The target was a DUF5655 domain-containing protein from Actinomycetes. Its site comprised a face of β-strands and the adjoining loops, where aromatic and aliphatic side chains lay among many arginines and lysines.

Target sequence: MSAILDGMPTRWTCPRCDREFARAGQGHTCVPGCTVEETFAGKAPWQRSVYDAVLEHLRTLGDVHEDAVKVGVFLKRDRKLAELRPRSRDVLVYLWLPSPVETARIAPASWASGPRVGHKLSLRAVSDVDDEVRGWLTAAFAVS

Starting sequence of the 67-residue minibinder: QERLARLEAMVDRFQELLAAFEAGRVSAERLARFEAELFNAPWGDEEDDEAYDRFIRLSSEFDELIQ

Folding the sequences together gives this model.
Amino acid sequence: MSAILDGMPTRWTCPRCDREFARAGQGHTCVPGCTVEETFAGKAPWQRSVYDAVLEHLRTLGDVHEDAVKVGVFLKRDRKLAELRPRSRDVLVYLWLPSPVETARIAPASWASGPRVGHKLSLRAVSDVDDEVRGWLTAAFAVS
Amino acid sequence: QERLARLEAMVDRFQELLAAFEAGRVSAERLARFEAELFNAPWGDEEDDEAYDRFIRLSSEFDELIQ
């Protein structure tokens, strides 16, 4: 099968654990992940609404895989573009952007890996998922 | 805090395993298994942020190495 003629990104789902990876046969510990529902179990409904609004925007741009763990959900294309962690008072977003951005709402993490820069921002209500945040999500999507 | 200290020790161990992986002494599978245990560790809120940020940086380095 020709992946180039497809024109679509190809991700590999392990047939044993159902976790997705960038490359077929990629090395991993083969344990079941959790579900998005499990990550948000016991969290406030508004926190799930924040998550849903973020994912809604990203899905207008293209396919995004949700890779849930206990504390959060990673959002992925070929690589992680974001992680959302529902915490007691916010939904913390880790976001990988093409260059450092620092404003009142978003700041680079103290480390960078590869060509992208990790950032953190805190969302405290569904209304915080606004045009500014959607712009950053679009930028992260573009370089993932 | 006893919980945070244990989390920090686990992140230190992940860093050591990552270095061992780079040196060819630890398999990608063993490193990924420990990473999964760290993702499922009892992370709290803001008080754990520095340790979690450090873990995510190391996790991202691992991701780049196995790309």

All structures and binding outcomes were computed, not measured. Each trial mutated the best binder so far, called the parent, which was retained unless a variant improved on it.

Trial 1 introduced Q67E at the binder's C-terminus, where Gln67 grazed target Asp78 and Arg79. Neither parent nor variant was clearly the better predicted binder. Glu67 formed a salt bridge with target Arg79, but binder Glu46 lost one with target Arg89, possibly offsetting the gain.

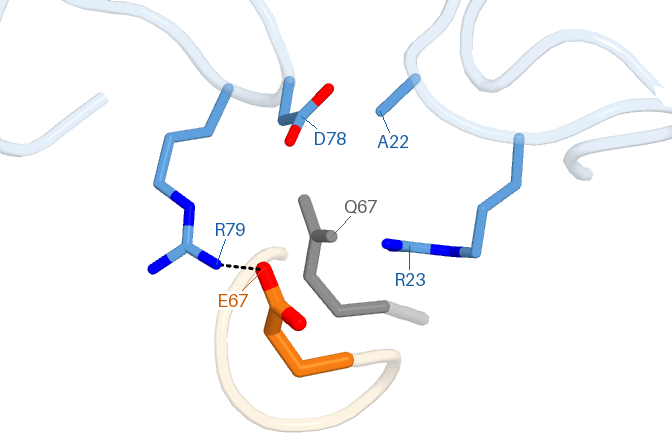
Q67E near target Asp78 and Arg79, with the old side chain gray, the new one orange and target residues blue. Dashes in these pictures mark polar contacts in a single prediction; the text goes by what most predictions agree on, which may be fewer bonds.

Trial 2 made D49E in helix 3, where binder Asp49 formed salt bridges with target Arg85 and Arg87. The mutation improved predicted affinity and was carried forward. Glu49 paired with target Arg87 and Lys120, suggesting that the longer side chain placed the same charge more favorably.

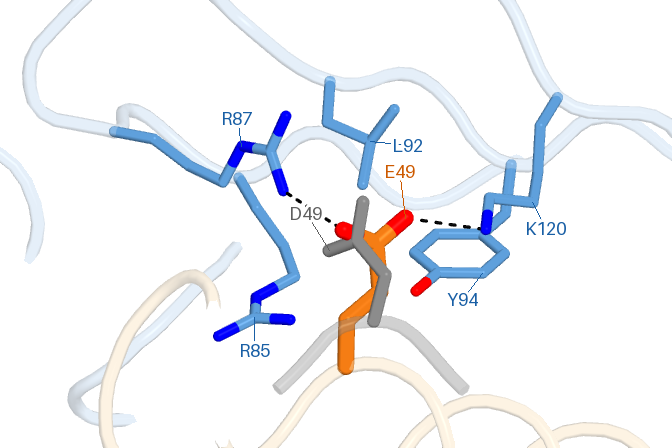
D49E with target Arg85, Arg87 and Lys120.

Trial 3 combined L4K/F39Y/F55I. Binder Phe39, in helix 2, lay against target Thr29, Val31 and Phe74, while Leu4 and Phe55 made no persistent target contact. Together the mutations improved modelled binding, and all were kept. Tyr39 rested on target Val69 and Phe74, while binder Lys4 and Ile55 stayed off the interface. The repositioned ring may have helped, but no mutation was tested alone.

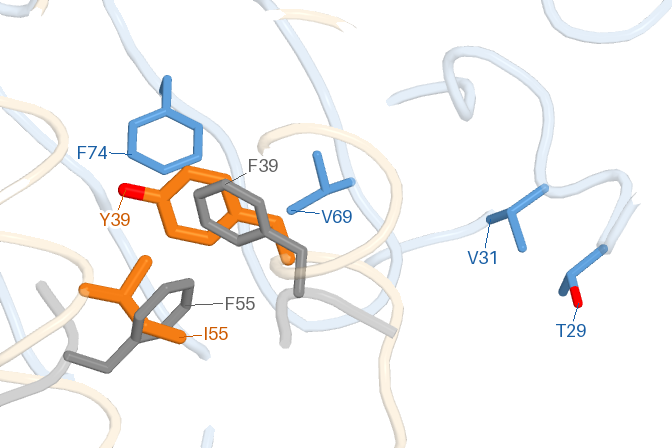
F39Y and F55I, with target Thr29, Val31, Val69 and Phe74.

Trial 4 made Y52A in helix 3. Binder Tyr52 nestled against target Val71, Glu83, Arg85 and Tyr94 and hydrogen-bonded to Glu83. The parent was by far the better predicted binder. Ala52 only brushed target Arg85 and Tyr94, and binder Gly44, Ile56 and Asp63 also lost contacts. The ring probably both filled this part of the site and steadied the surrounding interface.

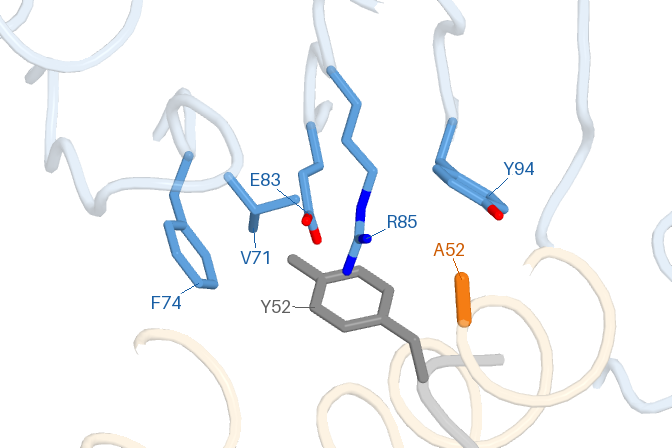
Y52A with target Val71, Glu83, Arg85 and Tyr94.

Trial 5 introduced E29F/A36S at binder positions in helix 2 that lacked stable target contacts. The pair left predicted affinity essentially as it was. Neither new side chain engaged the target, which likely explained the result.

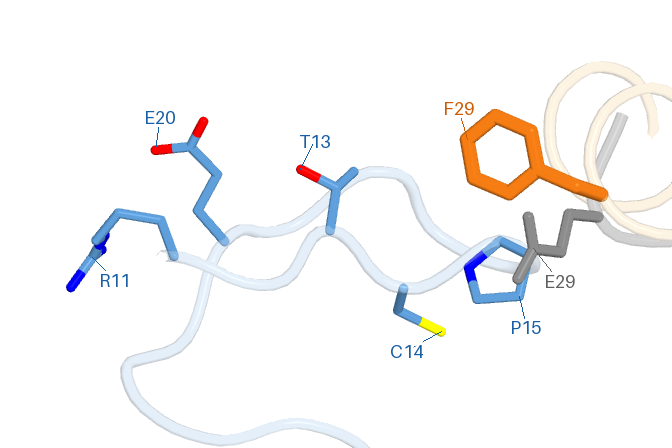
E29F with target Arg11, Thr13 and Pro15.

Trial 6 paired E8Q in helix 1 with A36L, again replacing binder residues outside the interface. The mutations had no clear effect on modelled binding. Gln8 remained uninvolved, and Leu36 skimmed target Gly33 and Val69, apparently too lightly to matter.

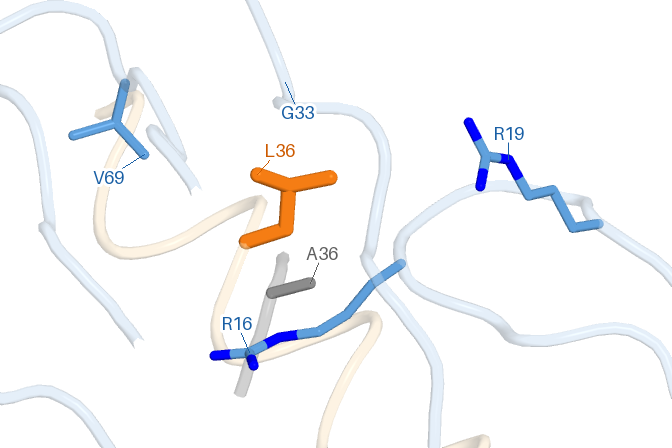
A36L with target Gly33 and Val69.

Trial 7 made Y52Q, replacing the binder ring that sat among target Val71, Glu83, Arg85 and Tyr94 with an amide. Of the two designs, the parent was predicted to bind far better. Gln52 hydrogen-bonded to target Arg85, but the binder shifted, separating its Tyr39 from target Val69 and its Ile56 from target Phe74. A polar contact seemed a poor substitute for the ring's broad surface.

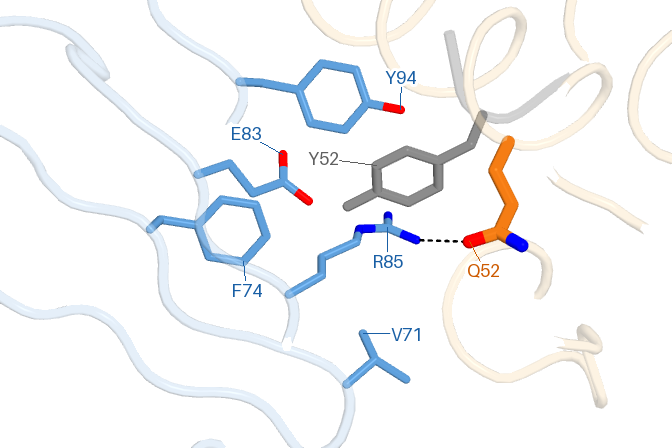
Y52Q with target Val71, Glu83, Arg85 and Tyr94.

Trial 8 combined E37D/Y52E/D63Q. Binder Glu37 had no lasting target contact, Tyr52 occupied its position beside target Glu83, and Asp63 touched target Arg79 and formed a salt bridge and hydrogen bond with Lys80. The set greatly weakened predicted affinity. No reliable binding arrangement emerged. Losing the ring was a plausible cause, although losing the charge opposite Lys80 may have contributed.

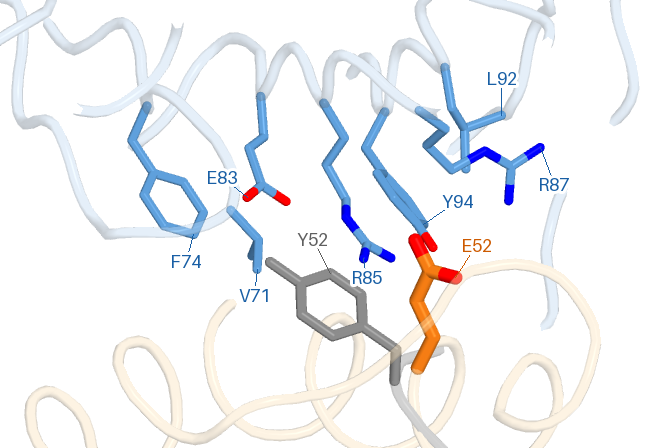
Y52E near target Glu83, Arg85 and Tyr94, with the variant superimposed on the parent's pose.

Trial 9 made Y52S, exchanging the binder tyrosine that hydrogen-bonded to target Glu83 for a much smaller hydroxyl-bearing residue. This severely impaired modelled binding. The variant could not be placed with confidence, suggesting that a hydroxyl was insufficient without the ring's reach and bulk.

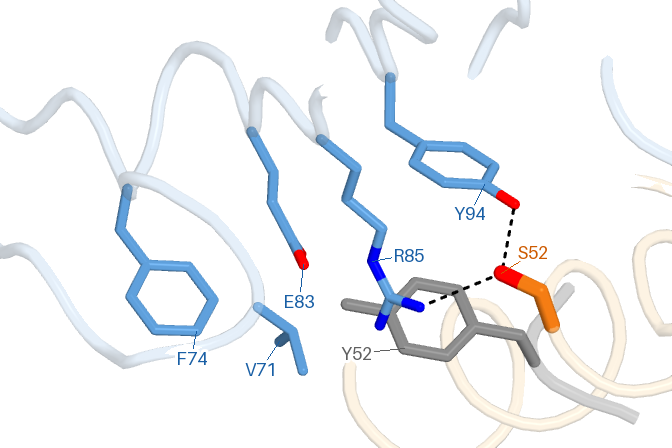
Y52S with target Val71, Glu83, Arg85 and Tyr94.

Trial 10 introduced A36R/Y52D/Q67I. Binder Ala36 was free of steady contacts, Tyr52 lay between target Val71 and Tyr94, and Gln67 leaned on target Arg79. The predictions favored the parent by a wide margin. In a shifted pose, Arg36 paired with target Asp67 but approached the like-charged Arg19, Asp52 paired with target Arg85, and Ile67 touched target Asp78 and Arg79. Binder Gly44 and Asp45 lost their hydrogen bonds to target Arg85 and the Ser88 backbone. The new salt bridges apparently could not compensate for these losses and the missing ring.

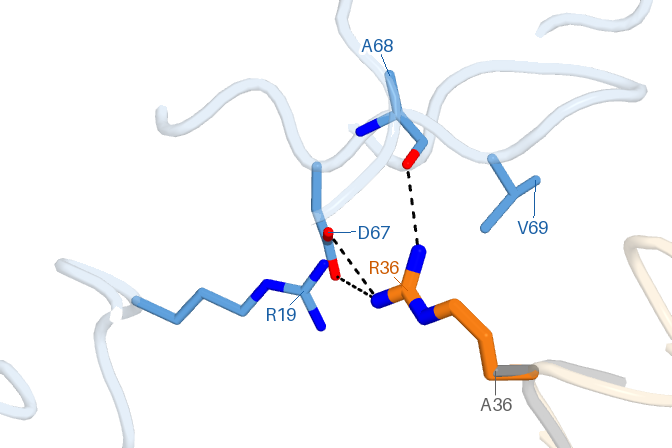
A36R near target Arg19, Asp67 and Val69, with the parent superimposed on the new pose.

Trial 11 made D53L/I56R in helix 3. Binder Asp53 hydrogen-bonded to target Tyr94 and paired with Lys120, while Ile56 lay on target Phe74, Tyr94, Trp96 and Trp111. Predicted affinity fell sharply. No dependable pose was obtained. Removing an acid beside a lysine and forcing a charge onto an aromatic patch could each have been responsible.

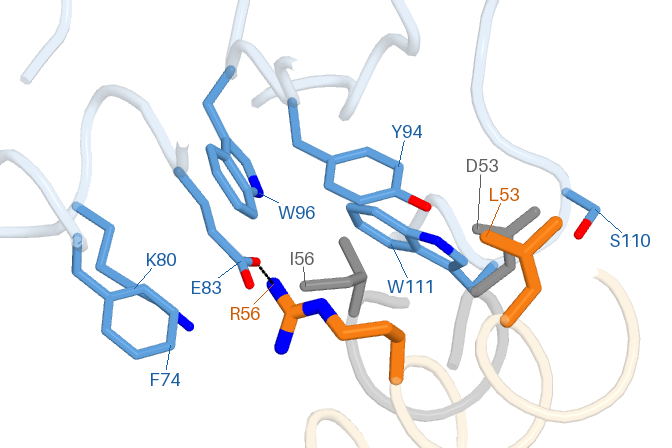
D53L and I56R with target Phe74, Tyr94, Trp96 and Trp111.

Trial 12 combined E37K/E46F/E49K. Binder Glu37 was outside the interface, the loop residue Glu46 lightly touched target Arg87, Ser88 and Arg89, and Glu49 formed salt bridges with target Arg87 and Lys120. The mutations strongly impaired modelled binding. The binder's position became uncertain. Repulsion of Lys49 by Arg87 and Lys120 was a likely factor, though its effect was not isolated.

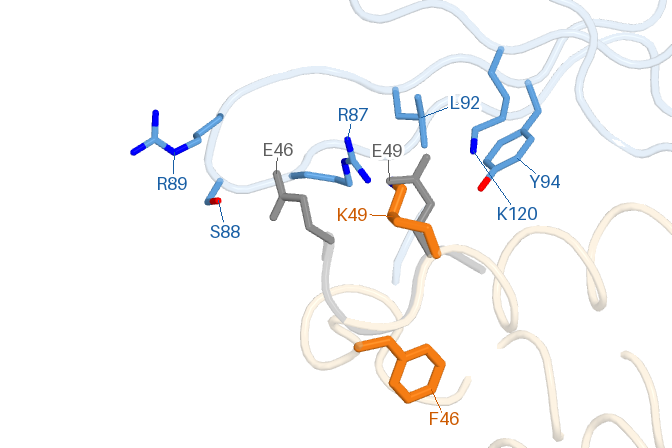
E46F and E49K near target Arg87, Arg89 and Lys120, with the variant superimposed on the parent's pose.

Trial 13 introduced N40L/E46L. Binder Asn40, in helix 2, touched target Val31 and hydrogen-bonded to the backbone of Lys70, while Glu46 skirted the target's Arg87 to Arg89. The parent was much the stronger predicted binder. The variant had no well-defined placement. Leucine side chains offer neither hydrogen bonds nor negative charge, and either loss might have mattered.

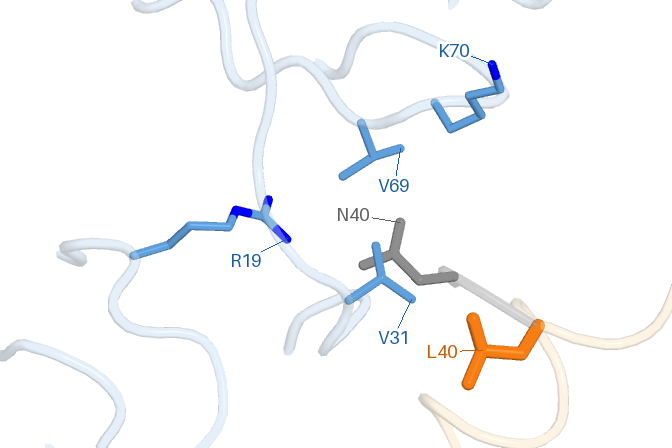
N40L with target Val31, Val69 and Lys70.

Trial 14 made A32Q/L38I in helix 2, where neither binder residue consistently met the target. The pair improved predicted affinity and entered the parent. Gln32 and Ile38 also stayed clear of the target, so the contacts did not explain the gain.

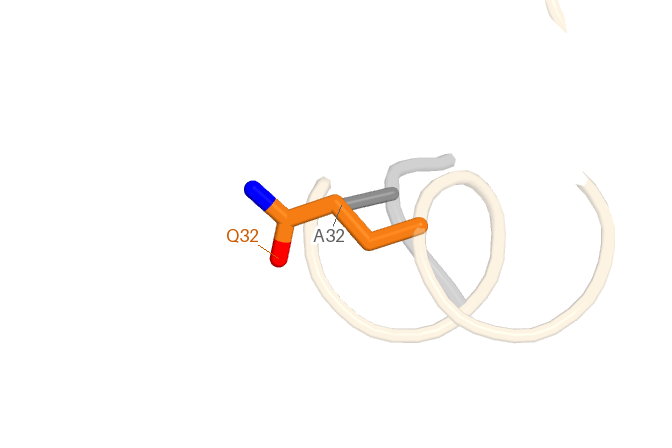
A32Q, with no target residue near enough to be drawn.

Trial 15 combined Y52A/I56V. Binder Tyr52 contacted target Val71, Glu83, Arg85 and Tyr94, and Ile56, one helical turn away, covered target Phe74, Tyr94 and Trp96. The mutations greatly impaired modelled binding. Ala52 made only glancing contact, Val56 missed Phe74, and the pose moved, costing binder Tyr39 and Asn40 contacts. Given trial 4, the missing tyrosine was probably sufficient to cause the decline.

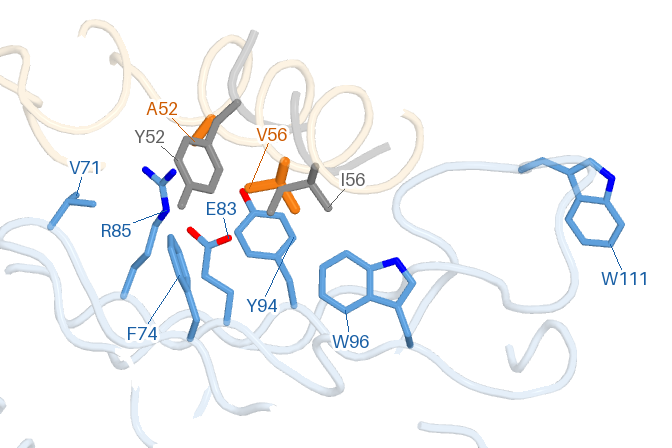
Y52A and I56V with target Phe74, Glu83, Tyr94 and Trp96.

Trial 16 paired A36L/I56V, changing the non-contacting binder Ala36 and the Ile56 that rested on target Phe74, Tyr94 and Trp96. Parent and variant were predicted to bind about equally well. Leu36 grazed target Val69, and Val56 kept Tyr94 and Trp96 but lost Phe74. Binder Ser59 also lost its hydrogen bonds to target Lys80. A smaller nonpolar residue thus seemed tolerable at position 56 with Tyr52 present.

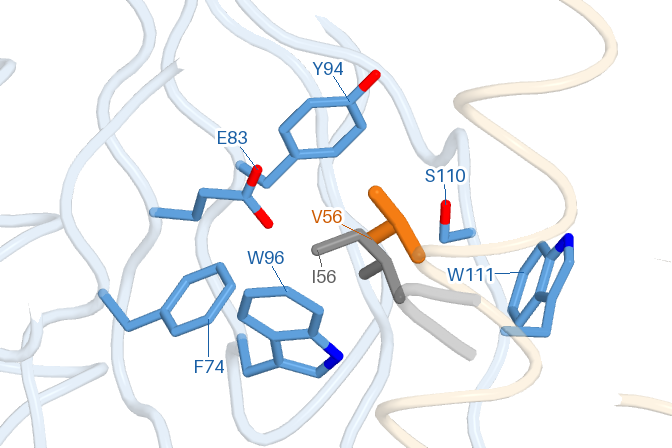
I56V with target Phe74, Tyr94 and Trp96.

The best design overall came from trial 14 and carried L4K/A32Q/L38I/F39Y/D49E/F55I. Its interface was modelled with confidence, and it was predicted to bind far better than the starting design.

Final sequence: QERKARLEAMVDRFQELLAAFEAGRVSAERLQRFEAEIYNAPWGDEEDEEAYDRIIRLSSEFDELIQ

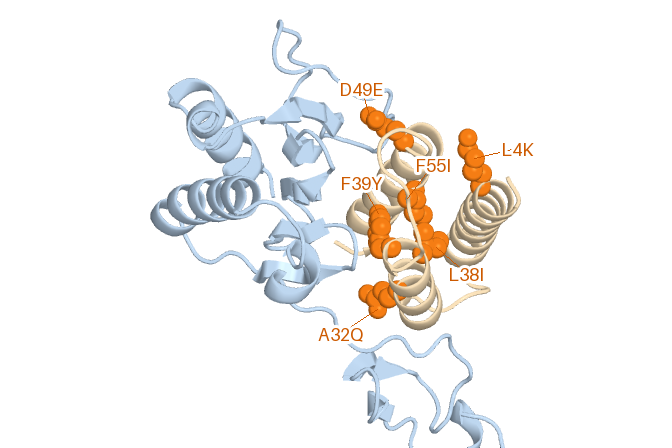
The final complex, with the target pale blue, the binder pale orange and side chains that differ from the start as orange spheres.

Overall, the predictions favored a nonpolar core along binder helix 3, bordered by acids. Binder Tyr52 was the clearest requirement, setting its ring against target Val71, Arg85 and Tyr94 while hydrogen-bonding to Glu83. Every variant with a small, polar or acidic replacement fared far worse, although other aromatics went untested. Binder position 56 suited a branched nonpolar side chain over target Tyr94 and Trp96, and Tyr39 extended the core to target Val69 and Phe74.

Around this core, the models preferred glutamate to aspartate at binder position 49, facing target Arg87 and Lys120. The best design also retained Asp53, Asp63 and Glu64 opposite target Lys120, Lys80 and Arg79, respectively, with Asn40, Gly44 and Asp45 supplying hydrogen bonds. Evidence from combined mutations argued against positive charge at binder positions 49 and 56 and against nonpolar replacements at 40, 46 and 53. Extra peripheral contacts from positions 36 and 67 brought no clear predicted benefit.